Student: The target is an HTH cro/C1-type domain-containing protein: MSPAENDDEFTGIHCRLDELLAERGMTLTELSGLVGVSIVNLSVLKNDRARAIRYSTLRAICDALGCEVGELLVLAPR

The starting binder is a nanobody, numbered sequentially along its chain: QVQLVESGGGLVQTGGSLRLSCAASGRTSSSYIAGWFRQAPGKEREFVSSINLNGDDTFYANSVKGRFTISRDNAKNTVYLQMNSLKAEDTAVYYCAAIVFQRRNGVPVGPALYWGQGTQVTVSS

Computed backbone of the complex, before any changes:
Amino acid sequence: MSPAENDDEFTGIHCRLDELLAERGMTLTELSGLVGVSIVNLSVLKNDRARAIRYSTLRAICDALGCEVGELLVLAPR
Amino acid sequence: QVQLVESGGGLVQTGGSLRLSCAASGRTSSSYIAGWFRQAPGKEREFVSSINLNGDDTFYANSVKGRFTISRDNAKNTVYLQMNSLKAEDTAVYYCAAIVFQRRNGVPVGPALYWGQGTQVTVSS
Repeated sequence: MSPAENDDEFTGIHCRLDELLAERGMTLTELSGLVGVSIVNLSVLKNDRARAIRYSTLRAICDALGCEVGELLVLAPR
Repeated sequence: QVQLVESGGGLVQTGGSLRLSCAASGRTSSSYIAGWFRQAPGKEREFVSSINLNGDDTFYANSVKGRFTISRDNAKNTVYLQMNSLKAEDTAVYYCAAIVFQRRNGVPVGPALYWGQGTQVTVSS
């Protein structure tokens, strides 16, 4: 399957990173340094533009935020 | 209540070494991620290094890779930053930061980011 489609289309998965960061009193920049994930990659994730995420990145984010994967990534309602 | 206390700062010559310590006091009962940030006069605070609970994931800012080493001793609730080959641009106040998970009366309290008071590192030429 060639990925020639529009890359800007919403995947149907929403990332609750903004909400979780606010609950923890943590900025995106602080998270970026503490988990070793670039601020660009976190911003892409935060804005629901990520097409993929490595399990190691997912684990690191969830460890830092004290959450389960399903609390971070949720299906968007239709 | 968690308190983070930095020590080991001071005045050192270019090319010299220092070891910073960050000791957590108070009763912490869960895993955490810890790290170091620094702030030079007139500049934004910047990330230096971090380490996860078991010590197997460490991260460094590009400006300190190969010169700084983060480590931890969980028995002492202490995180260390070994700083070698120090340069004038390393002069800053160094802050310890930690994400700490707590329980109060058996009820989980979500993680919170805690900061130390900072310790001055001055590198003279």

Where do they meet?

Tutor: On a largely helical patch. Target Met26, Leu34, Val35, Ala64 and Leu65 offer nonpolar surface, alongside charged Arg24, Glu30 and Asp63. Every structure and outcome here is computed, not measured. We compare each variant with the baseline, the best design so far.

Student: Binder Leu113, in CDR3, rests against target Met26 and Glu30. How does Leu113Ile fare?

Tutor: It fares worse in the prediction, with no reliable binding position. Isoleucine branches closer to the backbone, which may spoil the fit.

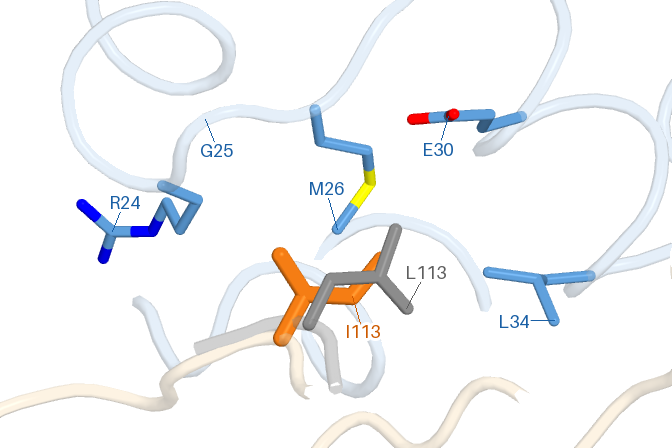
Leu113Ile near target Met26 and Glu30, with the old side chain gray, the new one orange and target residues blue. These views use one predicted model apiece and draw its polar contacts as dashes; the description keeps to bonds found in a majority of the models.

Student: Binder Phe59, in CDR2, covers target Val35 and Gly36. Does Phe59Pro cost us binding?

Tutor: Yes, predicted binding is lost, and no clear pose emerges. Proline probably cannot cover that surface and may distort the strand.

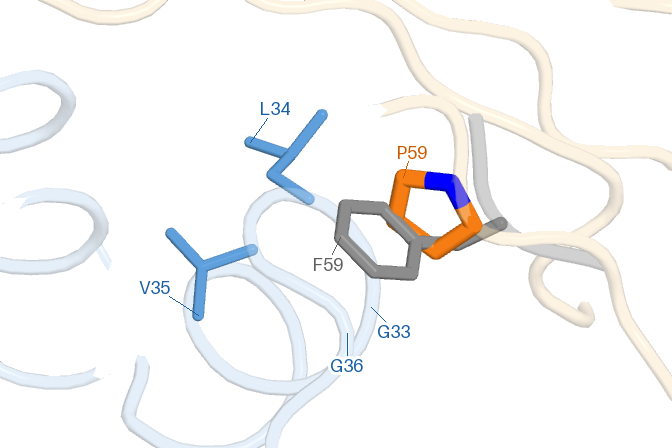
Phe59Pro near target Val35 and Gly36.

Student: Binder Ile33, in CDR1, contacts target Leu34 and Ala64. Binder Ser50, in CDR2, touches target Leu34 and hydrogen-bonds to the Gly33 and Leu34 backbone. Does Ile33Tyr/Ser50Leu gain or lose affinity?

Tutor: It loses much predicted affinity and has no dependable pose. Leucine lacks serine's hydrogen-bonding hydroxyl, but either replacement could be responsible.

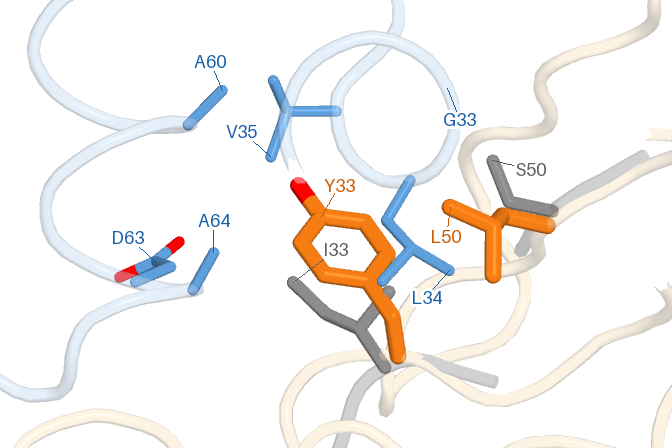
Ile33Tyr/Ser50Leu overlaid on the baseline pose, near target Gly33, Leu34 and Ala64.

Student: Binder Gly35 grazes target Leu34, and Phe59 covers target Val35 and Gly36. Does Gly35Asp/Phe59Met outperform the baseline?

Tutor: No, it is predicted to underperform badly, without a settled pose. A charge beside leucine or the missing ring could explain that.

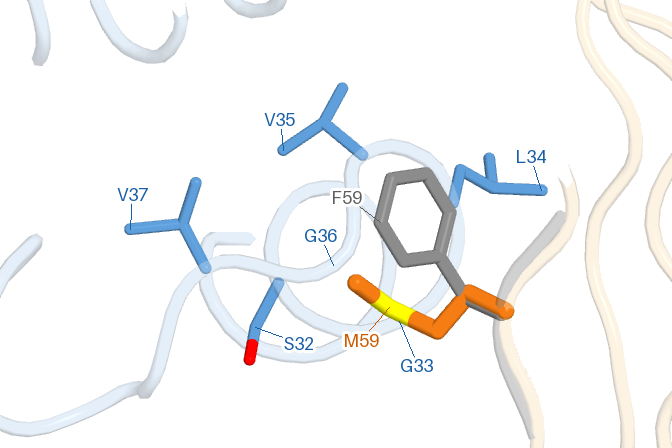
Phe59Met overlaid on the baseline pose, near target Val35 and Gly36.

Student: Binder Tyr32 and Asn52 make no steady target contact. How does Tyr32Asn/Asn52Arg fare?

Tutor: It fares better in the prediction and becomes the baseline. Asn32 hydrogen-bonds to the backbone of target Asp63, while Arg52 forms a salt bridge with its side chain. Engaging that acidic residue probably helps, though this pair cannot apportion the credit.

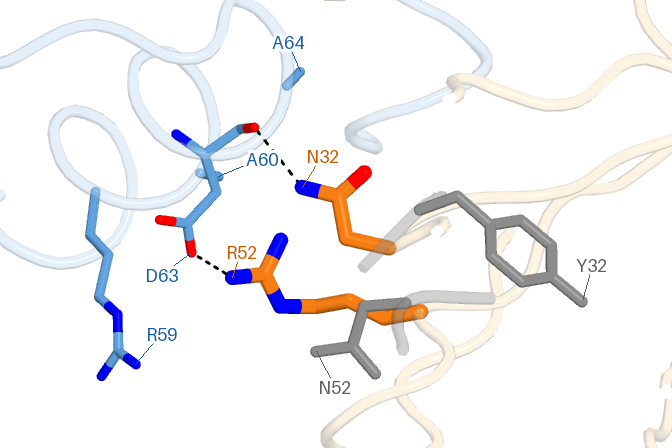
Tyr32Asn/Asn52Arg near target Asp63.

Student: Binder Ile99, in CDR3, nestles against target Met26, Leu34 and Ala64. Does Ile99Pro cost anything?

Tutor: Yes, a great deal of predicted binding, and the pose becomes uncertain. Proline likely underfills this hydrophobic spot and constrains the backbone.

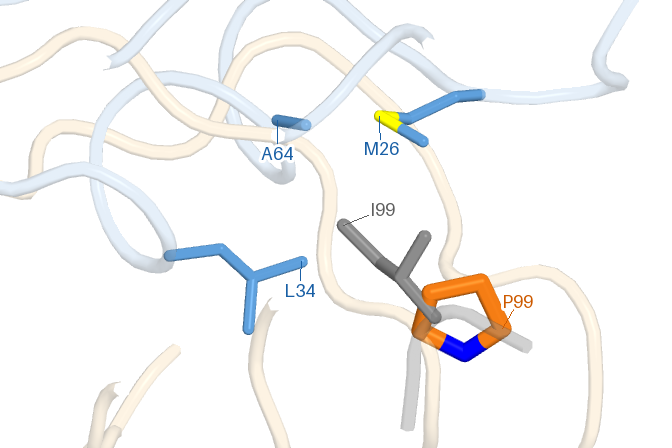
Ile99Pro overlaid on the baseline pose, near target Met26, Leu34 and Ala64.

Student: Binder Pro111, also in CDR3, lies against target Arg24, Leu65 and Gly66. Does Pro111Asp gain or lose affinity?

Tutor: Predicted affinity falls sharply, with no reliable pose. Despite the nearby arginine, aspartate seems a poor substitute for a rigid, nonpolar ring.

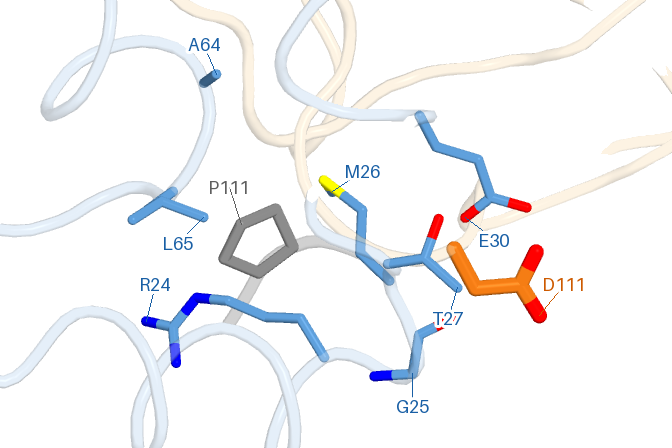
Pro111Asp overlaid on the baseline pose, near target Arg24 and Leu65.

Student: Next to that proline, binder Ala112 brushes target Arg24. Does Pro111Tyr/Ala112Glu outperform the baseline?

Tutor: No, it underperforms in the prediction. Tyr111 keeps target Arg24 and Leu65 and hydrogen-bonds to the Ala64 backbone, but Glu112 finds no steady partner. Binder Leu113 also loses target Met26 and Glu30, suggesting that the loop shifts.

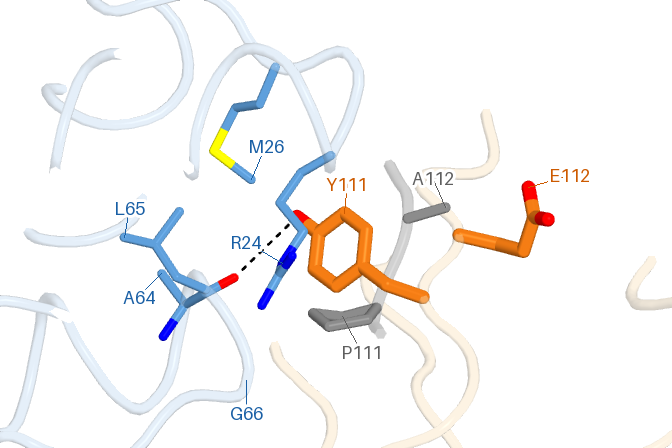
Pro111Tyr/Ala112Glu near target Arg24, Ala64 and Leu65.

Student: How does Ala112Ser fare, changing only the residue that brushes target Arg24?

Tutor: It is predicted to fare better and is carried forward. Serine still only brushes Arg24, so the contacts don't explain the gain.

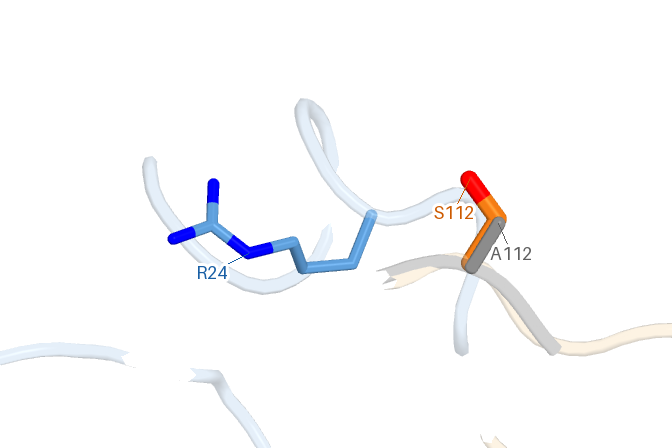
Ala112Ser near target Arg24.

Student: Binder Ile99 contacts target Met26, Leu34 and Ala64, and binder Phe101 rests on target Gly66. Does Ile99Leu/Phe101Arg cost us binding?

Tutor: Yes, predicted binding drops. Leu99 keeps Met26 and Ala64 but loses Leu34, and Arg101 has no steady contact. Binder Leu113, which touches target Leu34 in this baseline, loses it too. Thinner nonpolar packing is a plausible cause, through either replacement.

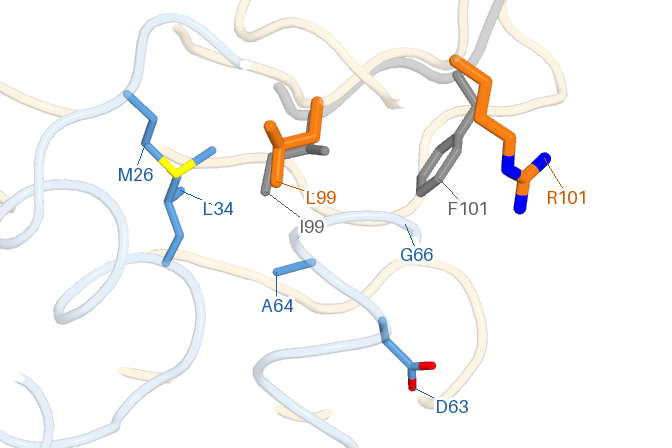
Ile99Leu/Phe101Arg near target Met26, Leu34, Ala64 and Gly66.

Student: Binder Ile33 meets target Leu34 and Ala64, while binder Gly110 skims target Arg24. Does Ile33Met/Gly110Arg gain or lose affinity?

Tutor: It loses heavily in predicted affinity, and no clear pose remains. Arg110 might repel target Arg24, or flexible methionine might pack poorly.

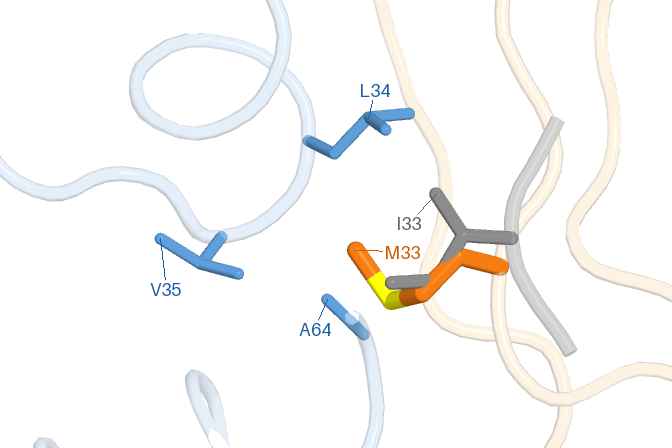
Ile33Met near target Leu34, Val35 and Ala64.

Student: Binder Leu113 sits against target Met26, Glu30 and Leu34. Does Leu113Trp outperform the baseline?

Tutor: No, it is predicted to fall far short, with no trustworthy pose. Tryptophan is probably too bulky for this space.

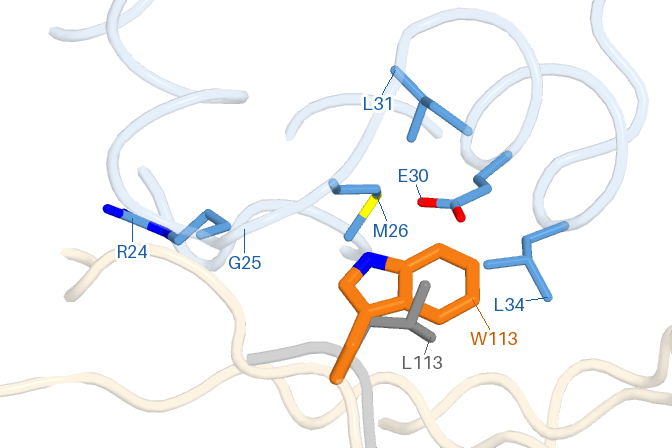
Leu113Trp overlaid on the baseline pose, near target Met26, Glu30 and Leu34.

Student: Back to binder Phe59, over target Val35 and Gly36. How does Phe59Leu fare?

Tutor: Far worse, by prediction. Leucine keeps Val35 but loses Gly36, and binder Ser50 loses its hydrogen bond to target Gly33. A flat ring seems to suit the exposed backbone at glycine and may steady neighboring contacts.

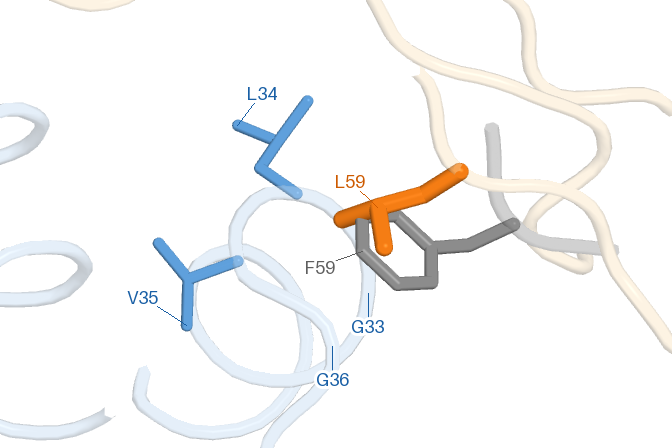
Phe59Leu near target Gly33, Val35 and Gly36.

Student: Binder Pro111 meets target Arg24, Leu65 and Gly66, and Leu113 meets target Met26, Glu30 and Leu34. Does Pro111Val/Leu113Ile cost anything?

Tutor: Yes, the predicted loss is large. Val111 loses Gly66, and Ile113 merely grazes target Arg24 and Gly25. Hydrophobicity alone appears insufficient here without the matching shape.

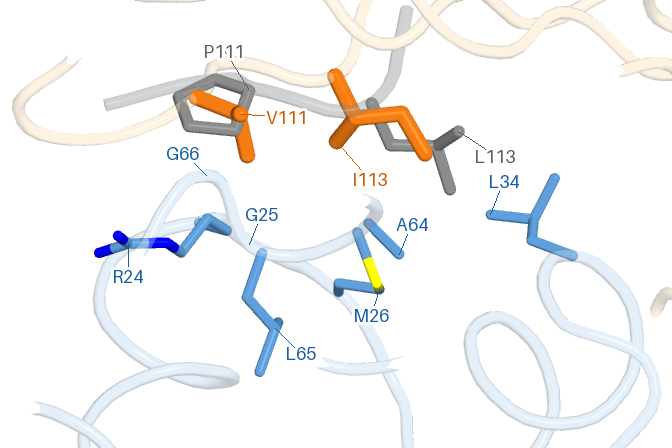
Pro111Val/Leu113Ile near target Arg24, Gly25 and Leu65.

Student: Binder Ser50 hydrogen-bonds to the backbone of target Gly33 and Leu34. Does Ser50Gln gain or lose affinity?

Tutor: It loses a great deal of predicted affinity and finds no stable placement. Glutamine can hydrogen-bond, but is probably too long for so close an approach.

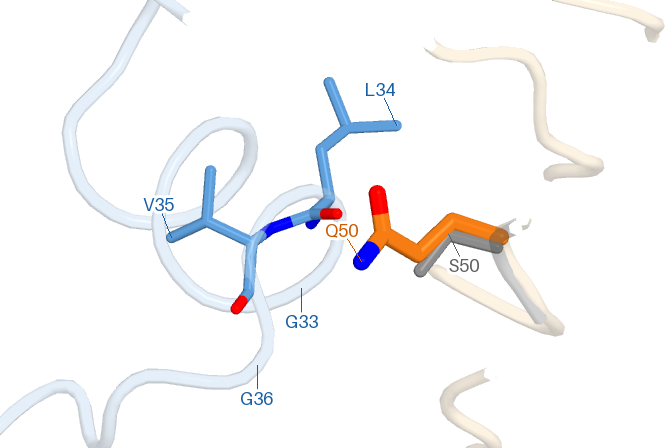
Ser50Gln overlaid on the baseline pose, near target Gly33 and Leu34.

Student: Binder Asn32 hydrogen-bonds to the backbone of target Asp63. Does Asn32Ile outperform the baseline?

Tutor: No, it underperforms greatly in the prediction. Isoleucine only skims target Asp63 and Ala64, and the hydrogen bond disappears, suggesting that a compact polar side chain matters here.

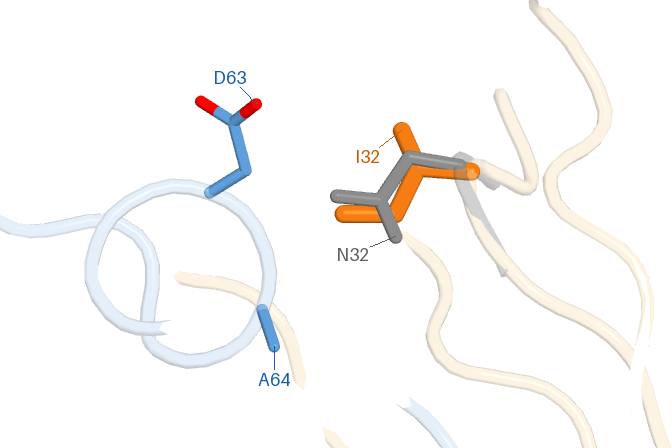
Asn32Ile near target Asp63 and Ala64.

Student: How does Leu113Phe fare, replacing the leucine against target Met26, Glu30 and Leu34?

Tutor: Far worse, the prediction says. Phe113 trades target Glu30 for Arg24, and binder Ile99 loses target Leu34. Binder Asn32 and Arg52 gain packing against target Asp63 and Ala60, respectively, but apparently too little to offset a disturbed hydrophobic center.

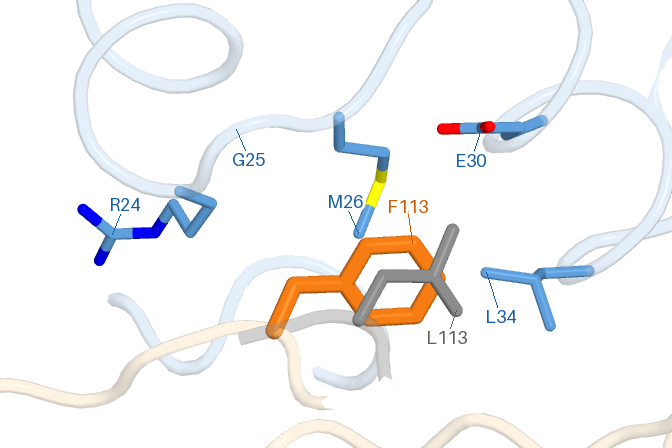
Leu113Phe near target Arg24, Met26 and Leu34.

Student: Binder Ile33 touches target Leu34 and Ala64. Does Ile33Phe cost us binding?

Tutor: No, it gains predicted binding and becomes the baseline. Phenylalanine keeps both contacts and adds target Val35, probably filling the nonpolar surface more completely. So size alone is unlikely to explain the earlier Ile33Tyr/Ser50Leu result.

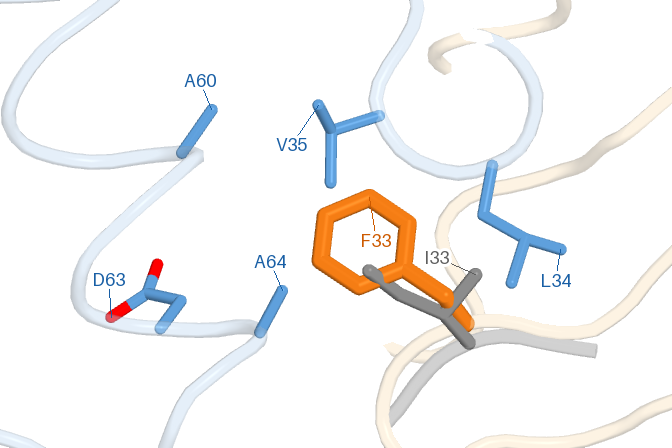
Ile33Phe near target Leu34, Val35 and Ala64.

Student: Binder Arg52 forms a salt bridge with target Asp63. Does Arg52Ala gain or lose affinity?

Tutor: It loses predicted affinity. Alanine makes no steady target contact, which suggests the salt bridge contributes in its own right.

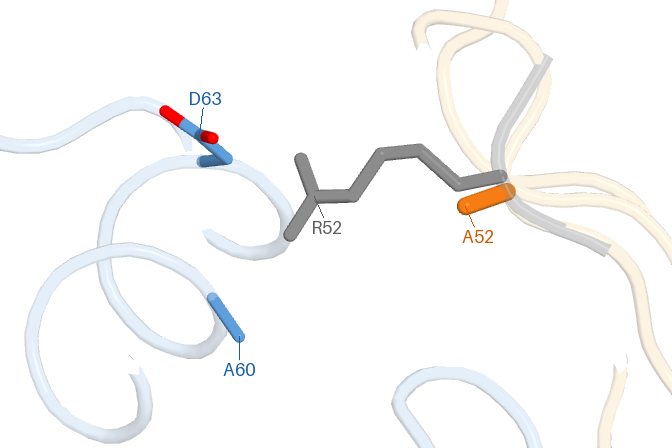
Arg52Ala near target Ala60 and Asp63.

Student: Which design is best overall?

Tutor: Tyr32Asn/Ile33Phe/Asn52Arg/Ala112Ser, predicted to bind far better than the start: QVQLVESGGGLVQTGGSLRLSCAASGRTSSSNFAGWFRQAPGKEREFVSSIRLNGDDTFYANSVKGRFTISRDNAKNTVYLQMNSLKAEDTAVYYCAAIVFQRRNGVPVGPSLYWGQGTQVTVSS

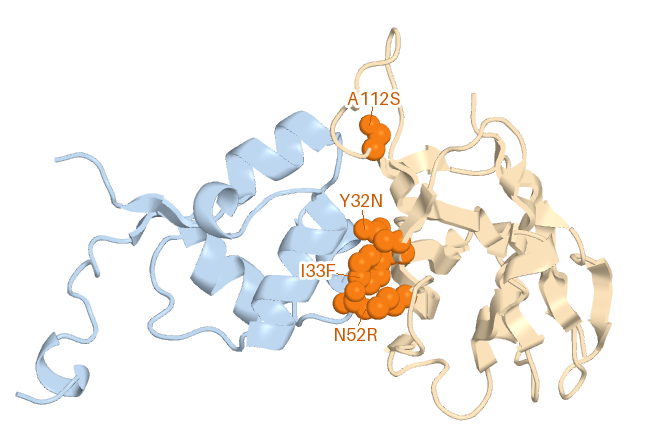
The final complex, with the target pale blue, the binder pale orange and side chains differing from the start as orange spheres.

Student: What does this target want from a binder?

Tutor: The predictions favor closely fitted nonpolar side chains around target Leu34: binder Phe33, Ile99 and Leu113. They also favor Phe59 over target Val35 and Gly36, and Pro111 against target Arg24, Leu65 and Gly66. Binder Phe101 and framework Phe37, Phe47 and Trp115 add packing, though none is varied alone.

For polar contacts, they favor a small Ser50 at the backbone of target Gly33 and Leu34, with Asn32 and positively charged Arg52 at target Asp63. Binder Ser112 is preferred for unclear reasons.

They disfavor enlarging binder position 50, aromatics or isoleucine at 113, losing the ring at 59, proline at 99, aspartate at 111, and giving up either polar contact with target Asp63.